Target sequence (ferredoxin): MSSRQRLELLLRSTFRSAGSQWAKARQAYGSSKNAASFDLPTDDEGNAHIVCRRHVERRAVPLDEAGRPPCFDPDHQDCRGCVEDIQDGLIETW

Starting sequence of the 93-residue minibinder: SSPKDLLLSAADKIITVLKKGEKLSNHFPDDAERLVKIFKDEGVPKEEIEIAEILLEIGIFAQAANKGKVVMSKKIRNQFIEIAEVIKEILNQ

Predicted starting complex, target first:
Amino acid sequence: MSSRQRLELLLRSTFRSAGSQWAKARQAYGSSKNAASFDLPTDDEGNAHIVCRRHVERRAVPLDEAGRPPCFDPDHQDCRGCVEDIQDGLIETW
Amino acid sequence: SSPKDLLLSAADKIITVLKKGEKLSNHFPDDAERLVKIFKDEGVPKEEIEIAEILLEIGIFAQAANKGKVVMSKKIRNQFIEIAEVIKEILNQ
Repeated sequence: MSSRQRLELLLRSTFRSAGSQWAKARQAYGSSKNAASFDLPTDDEGNAHIVCRRHVERRAVPLDEAGRPPCFDPDHQDCRGCVEDIQDGLIETW
Repeated sequence: SSPKDLLLSAADKIITVLKKGEKLSNHFPDDAERLVKIFKDEGVPKEEIEIAEILLEIGIFAQAANKGKVVMSKKIRNQFIEIAEVIKEILNQ
């Protein structure tokens, strides 16, 4: 078996061993970088600390590349406003 | 330093740190990601870019484990070591 074939088998086995944790790890890393790109304070989990306009509540949430949290409802004007404020650097933080 | 030398150094870091039972640096994935970007920009062979991406994935998992978000079991730790060892074999061919 070639070293490249051994590497492929090891990667498949390792991916299986890590299971859903792999996606969790990638999400945390990506979210931390996304929040940093918008100059937002984050916790150690990579969650951005923002004040949700819709519910007027402190939220610790991951962000995608566009600044959208998982709670984002594209049909709600306050959610669209949150994303605009994140992108513009105007979102209230905590 | 050549792309292979940079990748060998990164693989050695994984092996050395994890065999000692120590934590891989929280900056490791940032360093690996920088290599991926530089290698792509410079037209480094695809195989070396793929190795950099594997090292990045290991670093991402290790960082999450250091922060308590995932669990790096003894099995996963040993698998990361084995992956890094095989990467060195490939790069030294």

The site on ferredoxin was largely helical. One stretch presented the hydrophobic L7, L10 and L11, flanked by R4 and R6 and followed by the polar S13, T14 and S17. Another presented the aromatic W22 and Y29 alongside the basic R26 and K33. In the starting design, binder helix 4 followed the target from S3 to W22, helix 3 reached from R4 to Y29, and helix 2 met Y29 and K33. The loop between binder helices 3 and 4 approached target Q21, D44 and E45.

All structures and statements about binding here come from computation, not from experiment. Each design was made from the running best, at first the starting sequence, and compared with it. Changes always refer to binder residues.

For the design with Q63→L, V70→E and Q79→L, the predicted strength of binding grew. On helix 4, Q79 had hydrogen-bonded to target S13 and S17, and L79 exchanged those bonds for nonpolar contact with S13 while staying against T14. L63 lay against target Y29, as the glutamine had, and E70 in the loop lost contact with target K24 but formed a hydrogen bond to Q21. Salt bridges also appeared from binder D30 to target K33 and from binder K69 to target E45. The leucines may have buried surface more favorably than the glutamines, although no change could be credited alone. All three were carried forward in the new running best.

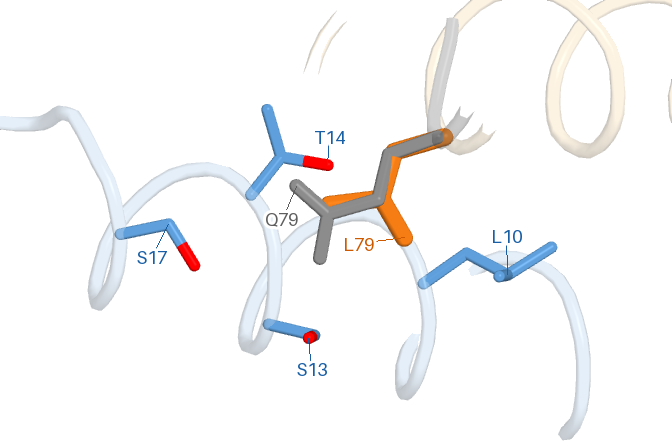
Q79→L beside target L10, S13, T14 and S17, with the old side chain in gray, the new one in orange and the target residues in blue. In every panel, a dashed line is a polar contact in that particular model; the text follows the consensus of the predictions, so the two can differ.

The next design combined D30→N, I58→R and I90→M. Relative to the running best, its predicted affinity was sharply lowered, and it could not be placed reliably on the target. D30 had hydrogen-bonded to target Y29 and paired with K33, a salt bridge that neutral asparagine cannot make. I90 had rested against target S3, R4 and L7, whereas I58 had only grazed W22. Without a dependable structure, the cause remained open.

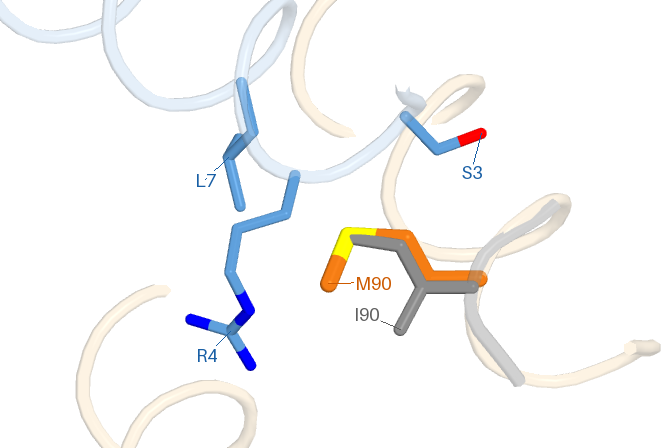
I90→M with target S3, R4 and L7.

E33→N, E57→F and E70→I gave a much worse predicted binder. F57 on helix 3 spread across target W22, A25, R26 and Y29, but gave up the salt bridge to R26 and the backbone hydrogen bond with W22. N33 still touched target K33, without the salt bridge or the hydrogen bond to Y29, and I70 touched Q21 without bonding to it. Binder D30 also lost its pairing with target K33. Broader hydrophobic contact apparently did not compensate for stripping acidic partners from this basic patch.

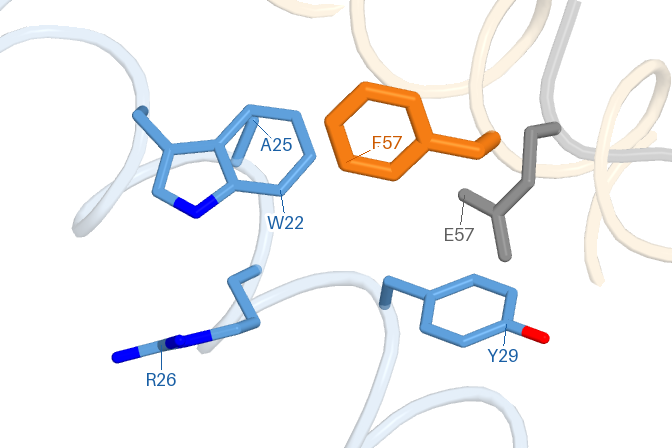
E57→F with target W22, A25, R26 and Y29.

The D30→I, I60→Y and K75→E mutant looked like a large step backward in the prediction. I30 stayed against target Y29 but lost both the hydrogen bonding to it and the salt bridge to K33. I60 had lain against target A25 and Y29, while Y60 met R26 and Y29, perhaps because its ring was too large to settle beside the alanine. Position 75 only brushed target S17 with either charge, so the visible losses lay at the other two positions.

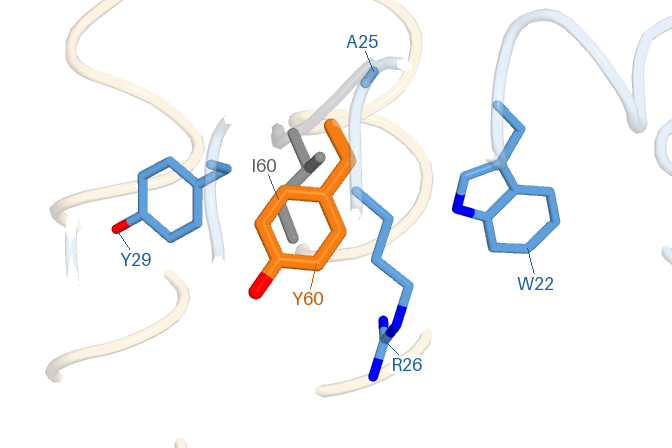
I60→Y with target W22, A25, R26 and Y29.

Carrying P29→F, I83→K and E89→K, the binder was predicted to bind far worse than the running best, and no trustworthy arrangement of the complex emerged. I83 had sat against target L7 and L10, where a lysine would bring charge into a hydrophobic patch. E89 had bonded to target S3 and paired with R6, which a lysine would tend to repel. A bulky ring also replaced the compact P29 beside target Y29. Any of these could have contributed.

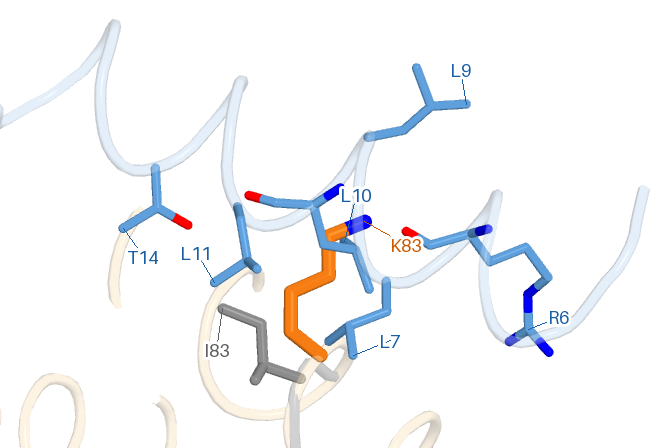
I83→K, laid onto the earlier design's pose, with target R6, L7, L9, L10, L11 and T14.

The predicted consequence of I60→M, E70→V and I90→N was greatly weakened binding, with the binder's position left uncertain. Two branched hydrophobic side chains were replaced, one beside target A25 and Y29 and the other beside S3, R4 and L7. Valine at position 70 could not hydrogen-bond to target Q21 through its side chain, but it had been accommodated in the starting design, which made the loss of the isoleucines the likelier explanation.

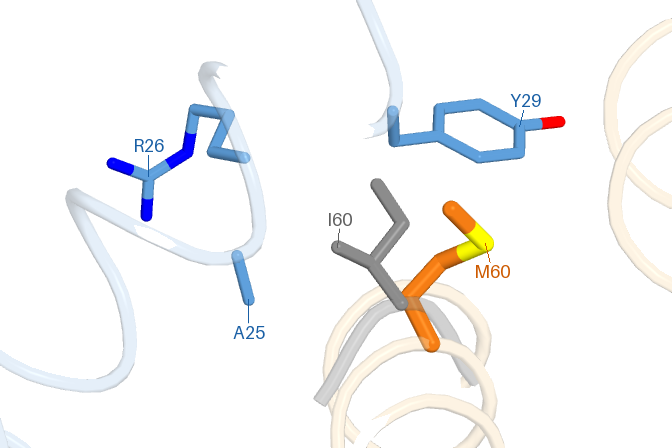
I60→M, laid onto the earlier design's pose, with target A25, R26 and Y29.

For the E33→D, E50→K and E57→D variant, the computed strength of binding grew. Both aspartates kept the negative charge on a shorter side chain. D57 retained the salt bridge to target R26 and the contacts with W22, while D33 retained the salt bridge to target K33 but not the hydrogen bond to Y29. Position 50 had no lasting contact with the target in either form. Elsewhere, binder Q93 gained a hydrogen bond to target R4, and binder E70 lost its bond to Q21. Shorter acids may pay less for being held in place, but the contacts did not clearly explain the gain. This design became the running best, with all three changes retained.

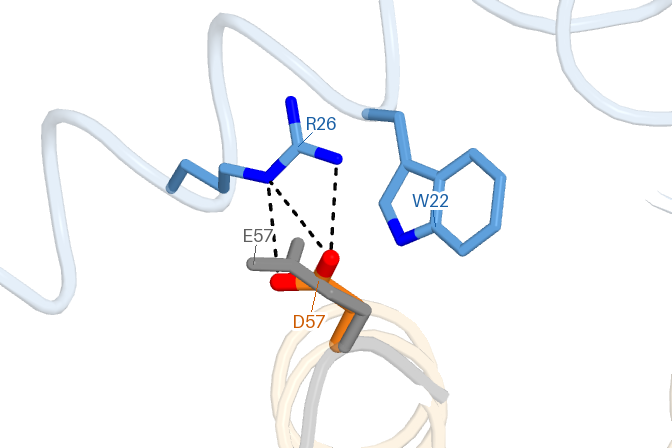
E57→D with target W22 and R26.

A further design combined D33→M, D57→L and E82→K. Its predicted affinity fell far below that of the running best. M33 lay along target Y29, S32 and K33, and L57 along W22, A25, R26 and Y29, but the salt bridges to K33 and R26 were gone. Binder P29 and D30 also lost their backbone hydrogen bonds with target Y29. K82 touched target L10 just as the glutamate had. As with N33 and F57, the result suggested that charge pairing mattered more here than the extent of contact.

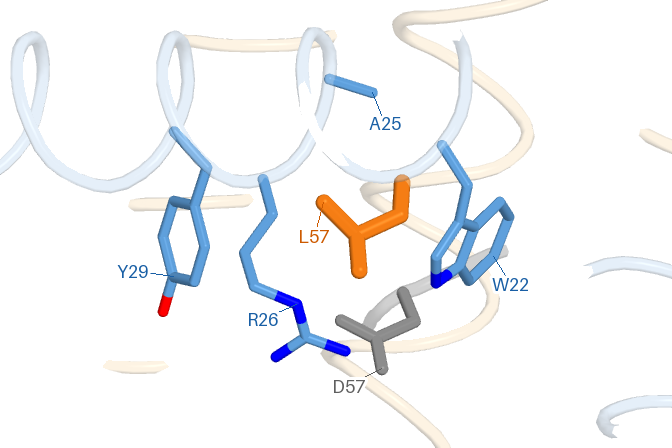
D57→L with target W22, A25, R26 and Y29.

E70→R, I76→T and F80→Y yielded a far poorer predicted binder, for which no binding mode could be trusted. On helix 4, I76 had covered target S17 and A18, and F80 had lain against T14 and W22. Both replacements introduced a hydroxyl group, which is costly to bury without a partner, while R70 reversed the charge beside target Q21. Their separate effects could not be resolved.

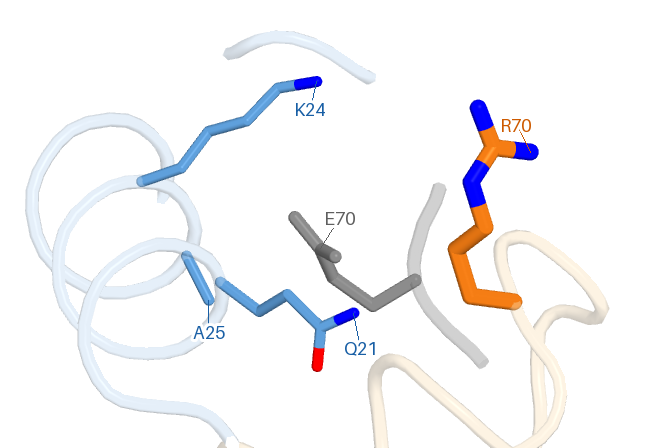
E70→R, laid onto the earlier design's pose, with target Q21, K24 and A25.

The E47→Y, I58→V and E89→M mutant looked roughly level with the running best in the prediction. Y47 leaned against target R4 in place of a salt bridge, and M89 only skimmed S3 and R6, where the glutamate had bonded to both. V58 remained marginal to target W22. Binder E82 formed a new salt bridge with target R6, which may have offset the loss at position 89, and aromatic rings can themselves interact favorably with arginine. These two original salt bridges therefore seemed replaceable, but the changes were not carried forward.

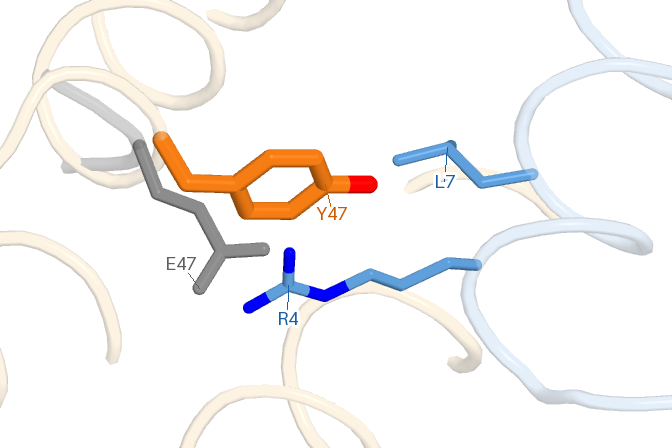
E47→Y with target R4 and L7.

With D33→Y, E70→R and F80→Y, the binder was expected to bind much less well than the running best. Y33 contacted target Y29, G30 and K33 but could not form the salt bridge, and R70 made only glancing contact with A18 and Q21. Y80 kept target T14 but lost W22, and binder D57 lost its backbone hydrogen bond with that tryptophan. A new salt bridge from binder E53 to target R26 did not rescue the design, possibly because the fit around W22 had loosened.

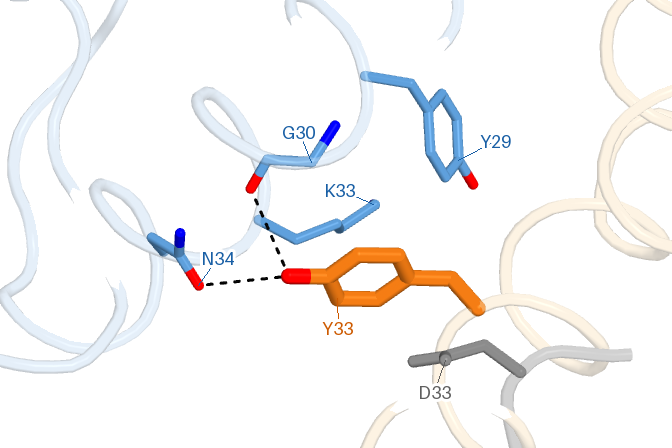
D33→Y with target Y29, G30, K33 and N34.

The modelled consequence of V71→Y, K75→Q and V86→Y was severely weakened binding. V86 had nestled among target S3, R6, L7 and L10. The tyrosine gained a hydrogen bond to R6 but lost L7, and the salt bridge from binder E89 to R6 disappeared, suggesting that the ring fitted this niche poorly. Q75 lacked the hydrogen bond that K75 made to target S17 in the running best, and position 71 remained at the fringe of Q21.

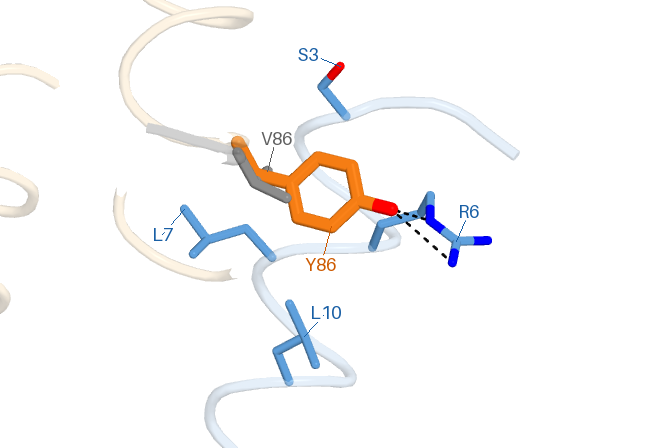
V86→Y with target S3, R6, L7 and L10.

For the E47→S, I60→M and F61→W variant, the predicted strength of binding shrank drastically, and the complex had no well-defined geometry. F61 had fitted against target A18, Q21 and W22, where the larger tryptophan may have lacked room, particularly with its neighbor I60 also altered. Serine removed the salt bridge to target R4, though the design with Y47 had tolerated that loss.

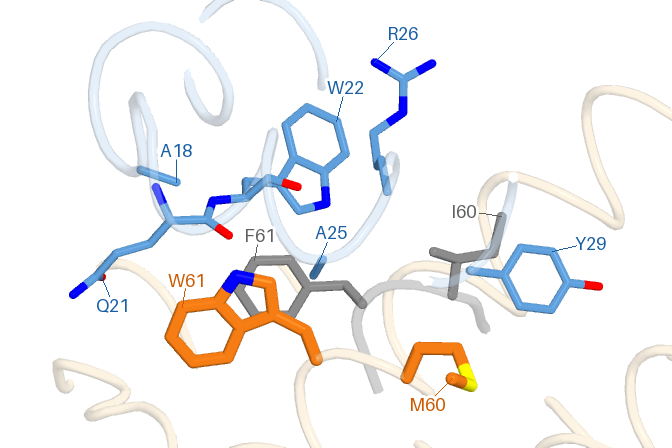
F61→W and I60→M with target A18, Q21, W22, A25, R26 and Y29.

Another design combined E47→D, D57→E and I90→T. Relative to the running best, its computed affinity was lowered. The acids kept their salt bridges, D47 with target R4 and E57 with R26. T90 hydrogen-bonded to target S3 but no longer reached L7, and binder E89 and Q93 lost hydrogen bonds to S3 and R4, respectively. A weaker grip at the end of helix 4 was a plausible cause, although the return to glutamate at position 57 may also have counted.

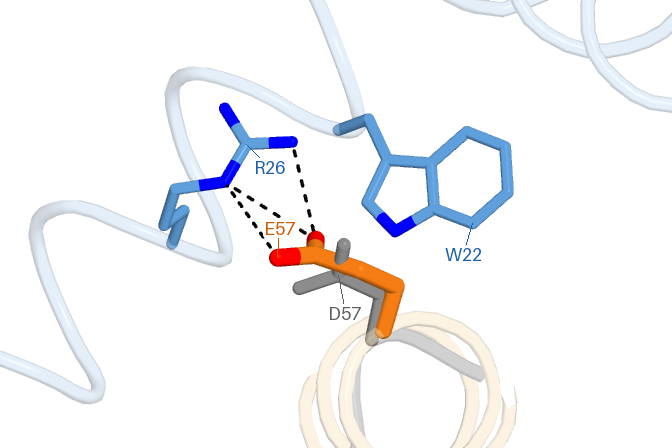
D57→E with target W22 and R26.

D30→I, D57→N and L79→E produced a worse predicted binder. N57, close to aspartate in shape but uncharged, stayed against target W22 while losing the backbone hydrogen bond and the salt bridge to R26. I30 scarcely reached target Y29 and could not pair with K33. E79 hydrogen-bonded to target T14 but left S13. New hydrogen bonds from binder D33 to target Y29 and from binder E70 to Q21 apparently fell short of replacing the lost interactions.

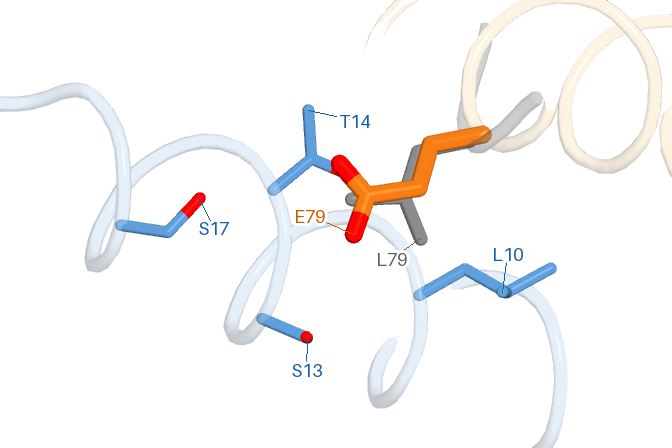
L79→E with target L10, S13, T14 and S17.

In the prediction, the I60→M, K75→R and F80→M mutant looked like a major step backward, and its placement on the target was unreliable. Flexible methionines replaced a branched side chain beside target A25 and Y29 and an aromatic ring beside T14 and W22, while R75 preserved the charge near S17. Every design containing M60 had lacked a dependable structure, which cast suspicion on that change, although it was never made alone.

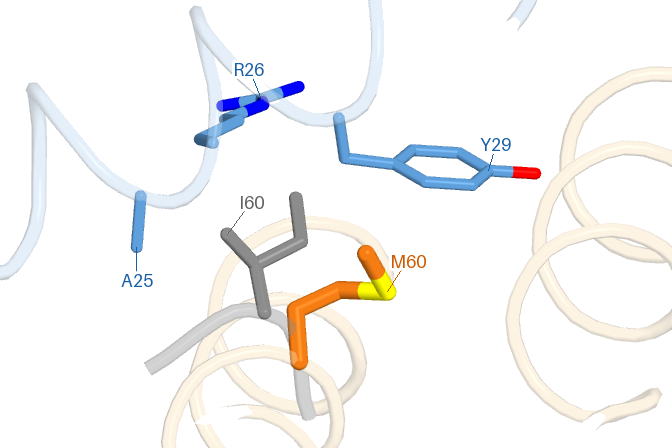
I60→M with target A25, R26 and Y29.

Carrying I60→V, L79→Q and I90→L, the binder was predicted to bind worse than the running best. V60 kept target A25 and Y29 and added R26, while the nearby binder L63 lost contact with Y29. Q79 hydrogen-bonded to target S13, as it had at the start. L90 kept target S3 and L7 but lost R4, as did binder Q93. Even these modest changes were unfavorable in combination, perhaps reflecting a need for particular side-chain shapes as well as hydrophobicity.

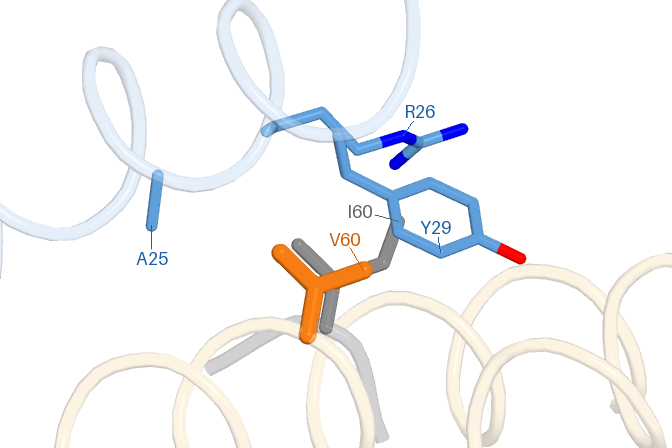
I60→V with target A25, R26 and Y29.

The computed consequence of D57→F, V71→S and I83→V was much weaker binding. F57 touched only target W22, forfeiting the backbone hydrogen bond and the salt bridge to R26, and binder F80 lost its own contact with W22. S71 drifted out of contact, and binder E70 left target Q21. V83 kept target L7 and L10 and added L11, so the contacts pointed more toward position 57 and the loop than toward the smaller side chain on helix 4.

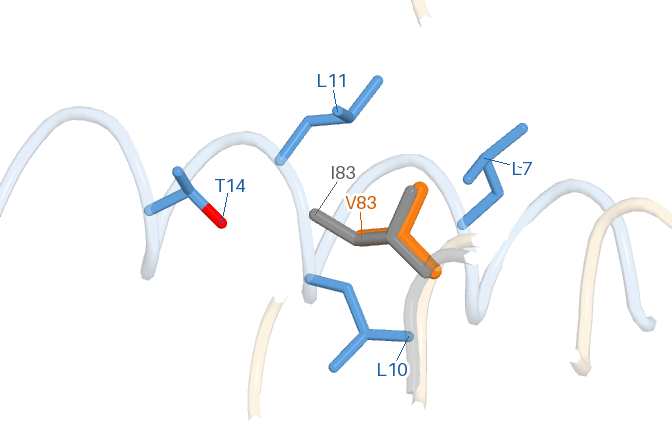
I83→V with target L7, L10, L11 and T14.

The best design overall carried E33→D, E50→K, E57→D, Q63→L, V70→E and Q79→L. It was predicted to bind better than the starting design, and its interface was modelled with confidence.

Final binder sequence: SSPKDLLLSAADKIITVLKKGEKLSNHFPDDADRLVKIFKDEGVPKEEIKIAEILLDIGIFALAANKGKEVMSKKIRNLFIEIAEVIKEILNQ

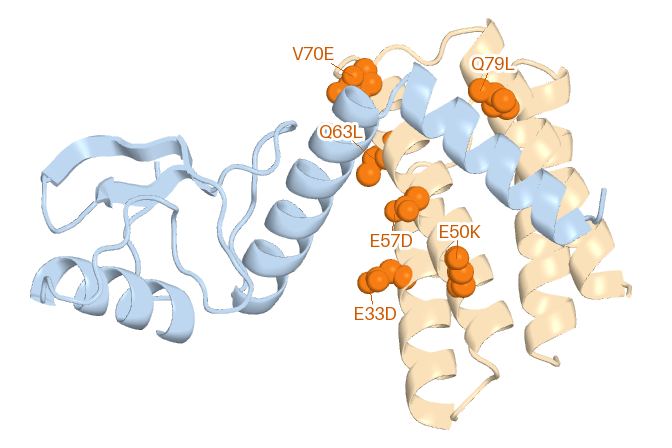
The whole final complex, with the target in pale blue, the binder in pale orange and the side chains that differ from the start as orange spheres.

Because the changes were always made in groups, the preferences at single positions remain inferences. Most consistently, the predictions favored acidic binder residues facing target R26 and K33. The best design had aspartate at positions 30, 33 and 57, and every design that removed one of these negative charges fared worse, even when hydrophobic contact broadened. The acids at binder positions 47 and 89, facing target R4 and R6, appeared more negotiable.

The predictions also favored closely fitting hydrophobic side chains along binder helices 3 and 4. These were I60 against target A25 and Y29, F61 and F80 around W22, I76 over S17 and A18, and I83, V86 and I90 around L7 and its neighbors. Leucines at binder positions 63 and 79 and glutamate at position 70 accompanied a predicted gain. The changes to avoid, on this evidence, were neutral residues opposite target R26 and K33, methionine at binder position 60, larger aromatic side chains at 60, 61, 80 and 86, and polar or charged residues at 83 and 90.